# Minibinder design against an IS200/IS605 family transposase

The target is an IS200/IS605 family transposase from Bacteroidota, and the sequence used may be just one domain of it.

Target sequence: MSQTFHKIWLHFIWSTKNHTPLITKDLKTKLIWHIKEYGKENNIYVDTVNGTSNHIHLLSGVLPTQTASYVANLIKGESSNWINNNDFIKPKFAWQGGYGVLSVSPSQVQKVRDYIKNQEEHHRKMTYQEEVEKFMVAYGIQINK

Starting binder, 93 residues: GPSIYLEIKGPSGYRVVYRFEVKSEEEEKELRKELLKILADLMELDFDDNPTEEDKAEFEKIVKKLQKVAKKHDAKRVEVKSDDPDELAKKLQ

The predicted pose of the binder on its target:
Amino acid sequence: MSQTFHKIWLHFIWSTKNHTPLITKDLKTKLIWHIKEYGKENNIYVDTVNGTSNHIHLLSGVLPTQTASYVANLIKGESSNWINNNDFIKPKFAWQGGYGVLSVSPSQVQKVRDYIKNQEEHHRKMTYQEEVEKFMVAYGIQINK
Amino acid sequence: GPSIYLEIKGPSGYRVVYRFEVKSEEEEKELRKELLKILADLMELDFDDNPTEEDKAEFEKIVKKLQKVAKKHDAKRVEVKSDDPDELAKKLQ
Repeated sequence: MSQTFHKIWLHFIWSTKNHTPLITKDLKTKLIWHIKEYGKENNIYVDTVNGTSNHIHLLSGVLPTQTASYVANLIKGESSNWINNNDFIKPKFAWQGGYGVLSVSPSQVQKVRDYIKNQEEHHRKMTYQEEVEKFMVAYGIQINK
Repeated sequence: GPSIYLEIKGPSGYRVVYRFEVKSEEEEKELRKELLKILADLMELDFDDNPTEEDKAEFEKIVKKLQKVAKKHDAKRVEVKSDDPDELAKKLQ
């Protein structure tokens, strides 16, 4: 009956509290796996998650009954508790209180997925605007030339 | 035509959702560029539950930038919330 699952694609972005570089390489590997498994357990499709030492990009295909705030709050809240309960890092882990979300049209999903997979840890001077420009260049989107 | 949604969650329970209508792939690409810049500004902020006046002022700059982009693209504001009793009604009922 349903010919196509009507997924709403969402690109979530949020940072650690104070932009503190809490996400070590070892933590990142465990965190990515955990977020995907926790999403699966809660009927939230996490397509791609990656990030740097101080922020996360998450691409999710959500159901029409799921809001962006529901998904963000659930994943952020559970993952911070999980990190702290498992003592993966010495300082207490916290996310910033806010987030950003951008819906992704089906034609752009692959570009966003590739952008997220290619996240690298950056030195303290690389801003989010610089990451956006890198994304645009990597996928042939012209920037200020 | 297709819609692009932007949601920003800020301090003090502030939340805004915009819906943008796009008519072409080129319009969508340009709009995404503008919205990603706004999200980049958001990620440069760091709020806690007790934002200072400087934090609030910087967040207001981001909101003004978003409003300009929304006006440029004739976007609809779908939802606005805040715990600030002087500005906005609490969340939708």

The site centers on a target strand running from Y99 to S103. Around it lie loops carrying N18, H19 and Q96, and a helix carrying Y128 and M136. The starting binder pairs its first strand with that target strand and rests its first helix alongside.

All structures and changes in binding described here are predictions, not measurements. Each trial edits the current lead, the best design so far, and is compared with it.

## Trial 1: L to E at position 6

With L to E at position 6, the binder ranks far worse. Binder L6, in the first strand, lies against target L102, whereas the glutamate variant cannot be placed reliably on the target. Putting a charge against a hydrophobic side chain is the likely cost. The starting design remains the current lead.

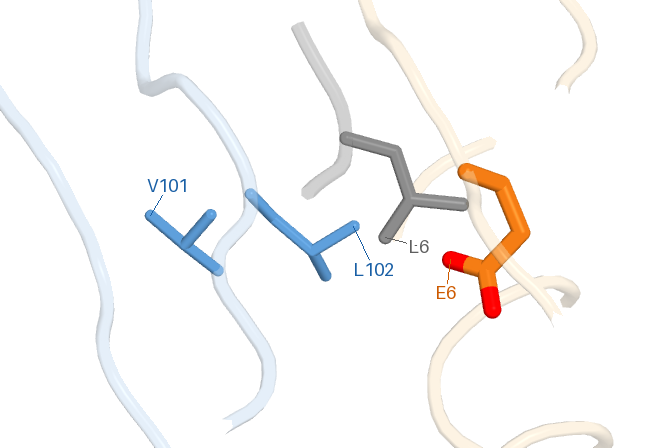
L to E at position 6 near target V101 and L102, with the old side chain in gray, the new one in orange and target residues in blue. Only one of the repeated predictions is pictured each time, with dashes for its possible hydrogen bonds; the discussion ignores those that don't recur across predictions.

## Trial 2: I to M at position 8

Predicted affinity rises sharply with I to M at position 8. Both side chains only graze target Y99 from the first strand, although binder R15 gains contact with target S69. The flexible methionine may help the strand settle, but the contacts do not explain so large a gain. This design becomes the current lead.

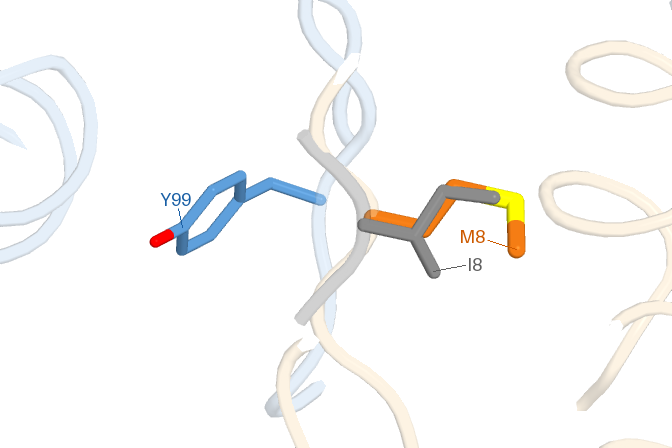
I to M at position 8, shown with target Y99.

## Trial 3: I to L at position 4

I to L at position 4 is disfavored by the calculation. Binder I4 brushes target L102 and S103, while leucine reaches only S103, and binder L6 loses its contact with target L102. Isoleucine branches close to the backbone, which suits strands, so it may hold this segment in place better. I4 stays.

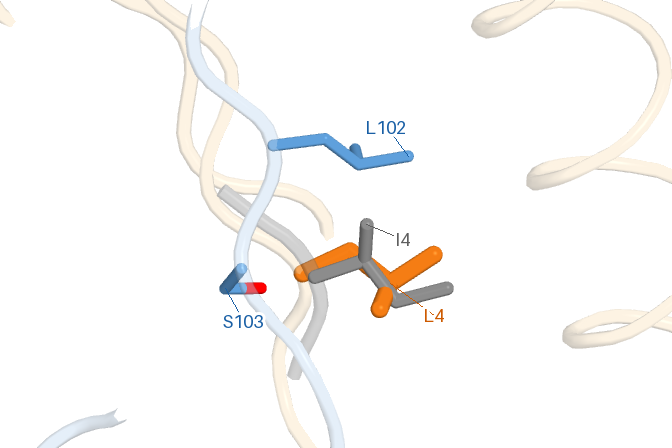
I to L at position 4 beside target L102 and S103.

## Trial 4: A to G at position 40

Changing A to G at position 40 lowers predicted affinity. Binder A40, in the first helix, sits against target Q129 and V132, but glycine keeps only a faint touch on V132. Binder R32 also loses its hydrogen bond to target Q108, and binder F47 trades contact with target Q96 for a backbone bond to G97. Removing the methyl group probably leaves a gap and loosens the helix. The edit is dropped.

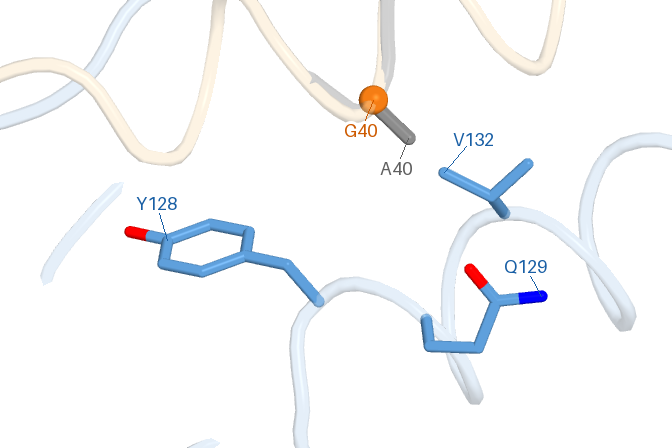
A to G at position 40, with target Y128, Q129 and V132.

## Trial 5: L to F at position 42

The calculation favors L to F at position 42. Leucine in the binder's first helix scarcely reaches target Y99 and G100, whereas phenylalanine rests firmly against both. Binder A40 also gains contact with target Y128. Glycine leaves the target backbone exposed, and a broad, flat ring plausibly covers it well. F42 joins M8 in the current lead.

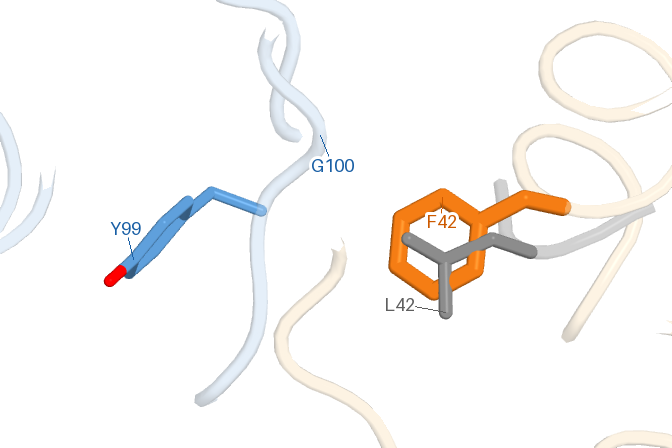
L to F at position 42 next to target Y99 and G100.

## Trial 6: E to D at position 7

Predicted affinity falls steeply with E to D at position 7. Binder E7 hydrogen-bonds to target Y99, lies against Y99 and V101, and pairs with the V101 backbone. Aspartate keeps the pairing and touches target A68 and Y99, but loses the Y99 hydrogen bond and the side-chain contact with V101. New contacts elsewhere, including a bond from binder R15 to target Y99, do not compensate. The charge is the same, so reach seems to matter. E7 is retained.

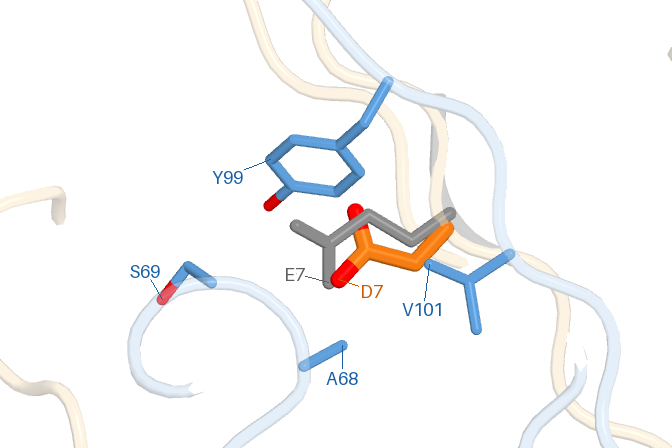
E to D at position 7 among target A68, S69, Y99 and V101.

## Trial 7: E to R at position 7, F to G at position 42, L to S at position 45

Together, E to R at position 7, F to G at position 42 and L to S at position 45 rank far worse. No dependable bound arrangement emerges. The edits reverse the charge beside target Y99, remove the ring over target G100, and alter a loop residue whose backbone bonds to target H19 and Q96. Any of these could contribute, and none is carried forward.

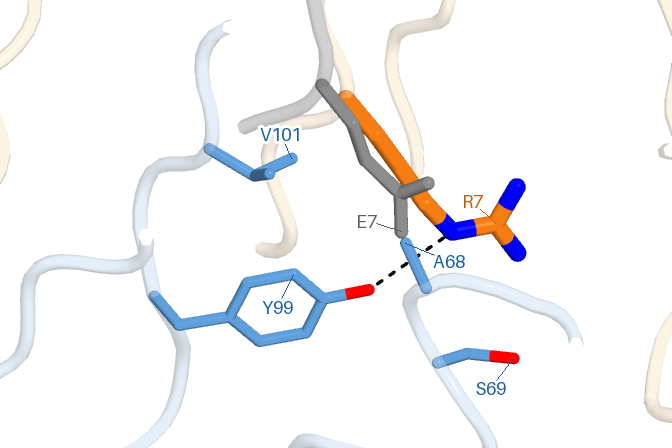
E to R at position 7, with target A68, S69, Y99 and V101.

## Trial 8: D to E at position 55

D to E at position 55 leaves predicted affinity about the same. Neither residue, in the binder's second helix, makes lasting contact with the target, which fits the neutral result. Binder A40 loses contact with target Y128 at no evident cost. The current lead is unchanged.

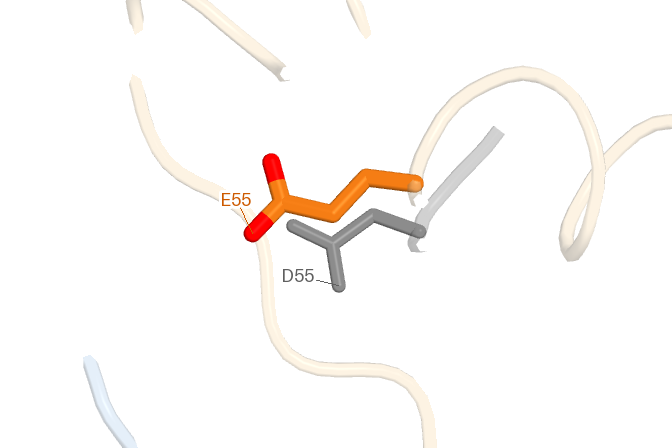
D to E at position 55, with no target residue close enough to draw.

## Trial 9: K to E at position 71

The binder ranks about level with K to E at position 71. This second-helix position also stays off the target before and after, probably explaining why even a charge reversal is tolerated. The edit is not kept.

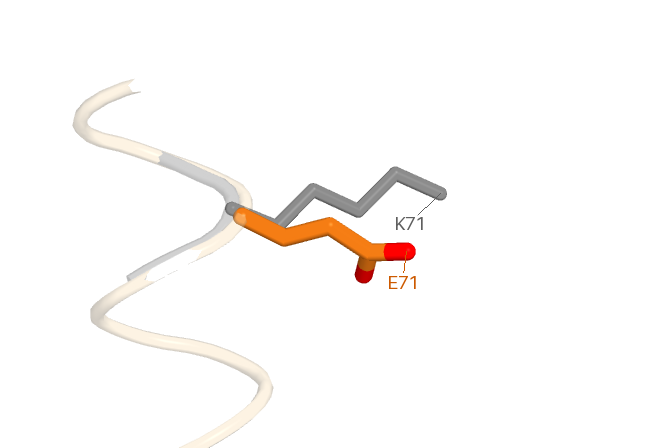
K to E at position 71, too far from the target for any of its residues to appear.

## Trial 10: E to R at position 28, F to I at position 42, F to N at position 47

The combination of E to R at position 28, F to I at position 42 and F to N at position 47 is strongly disfavored by the calculation. Binder position 28 is marginal either way, skimming target S105 and, as arginine, Q108. Binder I42 gives up the ring's contacts with target Y99 and G100. In the loop, binder F47 lies against target Q96 and G98, while asparagine only grazes Q96 and G97. Losing both rings is a plausible cause, but the effects cannot be separated. All three edits are discarded.

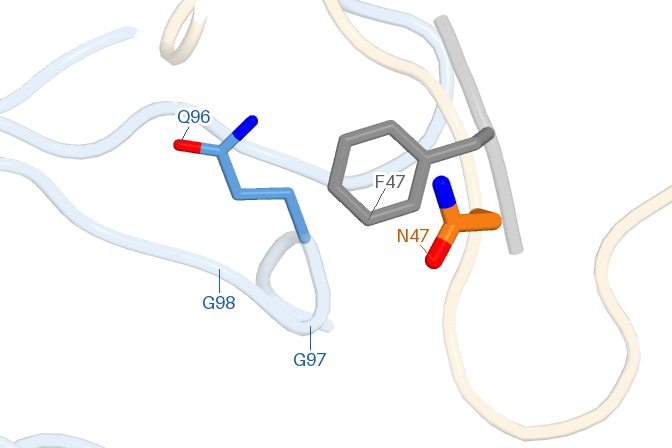
F to N at position 47 beside target Q96, G97 and G98.

## Trial 11: L to I at position 31, R to Y at position 32, D to S at position 46

Predicted affinity is higher with L to I at position 31, R to Y at position 32 and D to S at position 46. Binder position 31 has no persistent target contact in either form. Binder R32 hydrogen-bonds to target Q108 and the S103 backbone and leans on Y139. Tyrosine preserves these interactions, adds a bond to the target S105 backbone, and fits against L102 and Q108. A ring tipped with a hydroxyl seems suited to this partly hydrophobic, partly polar patch.

Binder D46 touches target N18 and H19, whereas serine hydrogen-bonds to the N18 backbone while still touching H19. Neighboring binder F47 also gains a backbone bond to N18. No single edit can be credited, and all three enter the current lead.

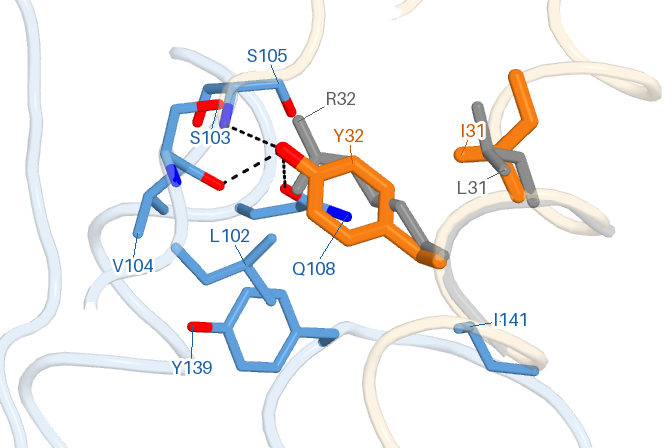
R to Y at position 32 and L to I at position 31, with target L102 through S105, Q108, Y139 and I141.

## Trial 12: F to T at position 47

F to T at position 47 brings a large fall in predicted affinity. Binder F47 lies against target Q96 and G97, and its backbone bonds to N18 and Q96. Threonine offers only a hydrogen bond to the G97 backbone. Farther away, binder Y32 loses its bond to target S105 and binder K37 leaves target M136, despite new hydrogen bonds elsewhere. The ring probably seats the loop in a way a small polar residue cannot. F47 stays.

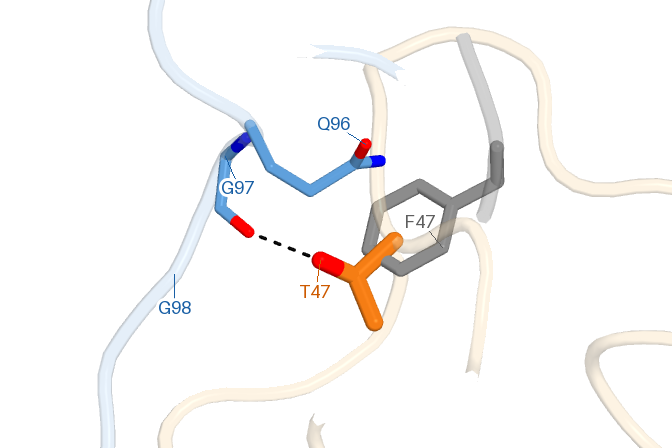
F to T at position 47 near target Q96, G97 and G98, with the old binder overlaid on the new pose.

## Trial 13: F to S at position 47

With F to S at position 47, predicted affinity is much lower. Serine replaces the ring's contacts with a slight touch on target N18, and the binder shifts on the target. Binder Y32 gains contact with target F135 but loses its bonds to the S103 and S105 backbone. As with threonine, this suggests that F47 helps position the whole interface. The current lead stands.

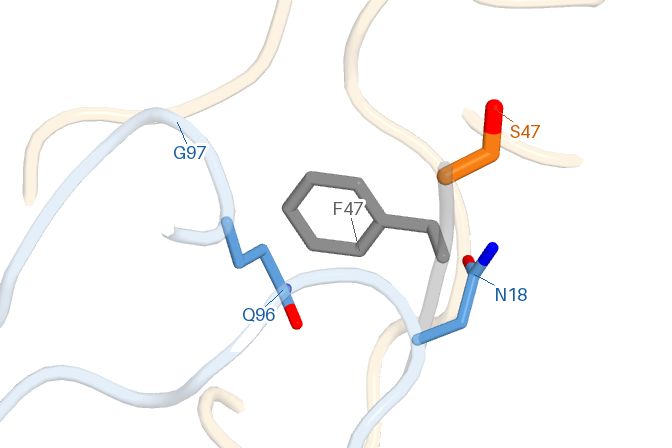
F to S at position 47, with target N18, Q96 and G97.

## Trial 14: K to R at position 9

K to R at position 9 makes no appreciable difference to the ranking. Both residues lie along target G98 and Y99 and pair with the Y99 backbone. Either long, basic side chain appears adequate, and the binder keeps K9.

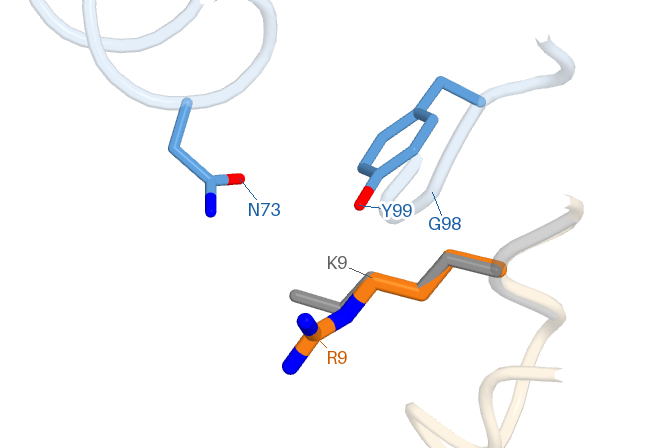
K to R at position 9 near target N73, G98 and Y99.

## Trial 15: F to Y at position 42

Predicted affinity holds roughly steady with F to Y at position 42. Tyrosine maintains the contacts with target Y99 and G100 and adds a hydrogen bond to the Y99 backbone. That bond may merely repay the cost of taking the hydroxyl out of water, leaving the ring as the useful feature. F42 remains.

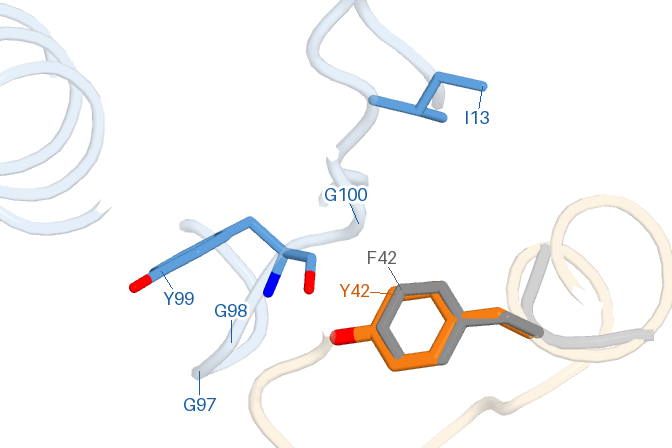
F to Y at position 42, with target I13 and G97 through G100.

## Trial 16: L to I at position 6, Y to H at position 32, A to L at position 40

The design with L to I at position 6, Y to H at position 32 and A to L at position 40 ranks far worse. Binder I6 only brushes target L102, which leucine meets firmly. Binder H32 still contacts target L102 and Y139 but lacks tyrosine's hydrogen bonds to S103, S105 and Q108. Binder position 40 keeps target Y128 and exchanges F135 for V132, while the binder loop loses bonds to target N18 and Q96. Histidine's shorter reach or leucine's extra bulk could be responsible, but no edit is isolated. None is adopted.

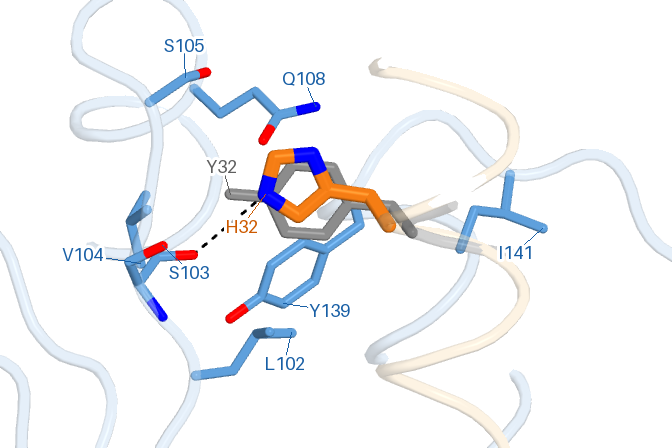
Y to H at position 32 among target L102 through S105, Q108, Y139 and I141.

## The final design

The best design comes from trial 11. It carries M8, I31, Y32, F42 and S46, ranks far better than the start, and has a confidently predicted interface.

Final sequence: GPSIYLEMKGPSGYRVVYRFEVKSEEEEKEIYKELLKILADFMELSFDDNPTEEDKAEFEKIVKKLQKVAKKHDAKRVEVKSDDPDELAKKLQ

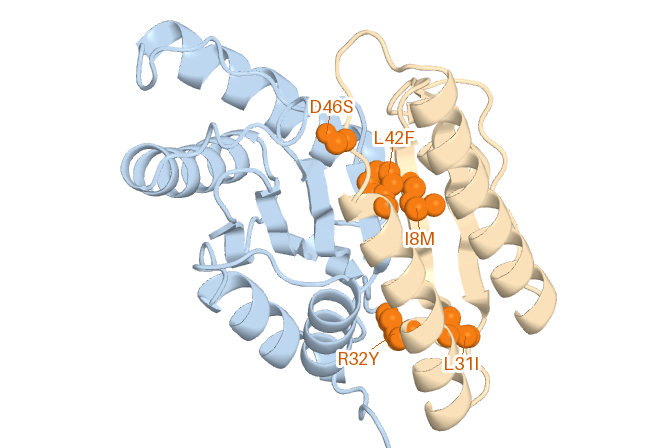
The final complex, with the target in pale blue, the binder in pale orange and side chains that differ from the start as orange spheres.

## What this target wants from a binder

The predictions favor a strand that pairs through binder positions 5, 7 and 9 with target S103, V101 and Y99. Along it, they prefer isoleucine at 4, leucine at 6, glutamate at 7 and methionine at 8, with lysine or arginine at 9.

In the binder's first helix, L35, L36, L39 and M43, none of them varied, supply hydrophobic contact around target L102 and F135. Alanine suits position 40, and phenylalanine or tyrosine suits 42. Y32 and S46 make hydrogen bonds to the target backbone, although their support comes only from combined edits. The loop is best served by phenylalanine at 47, against target Q96 and G97.

The calculations argue against a negative charge at binder position 6, a shorter acid at 7, glycine at 40 and small polar residues at 47. The edits at 55 and 71, away from the interface, make little predicted difference.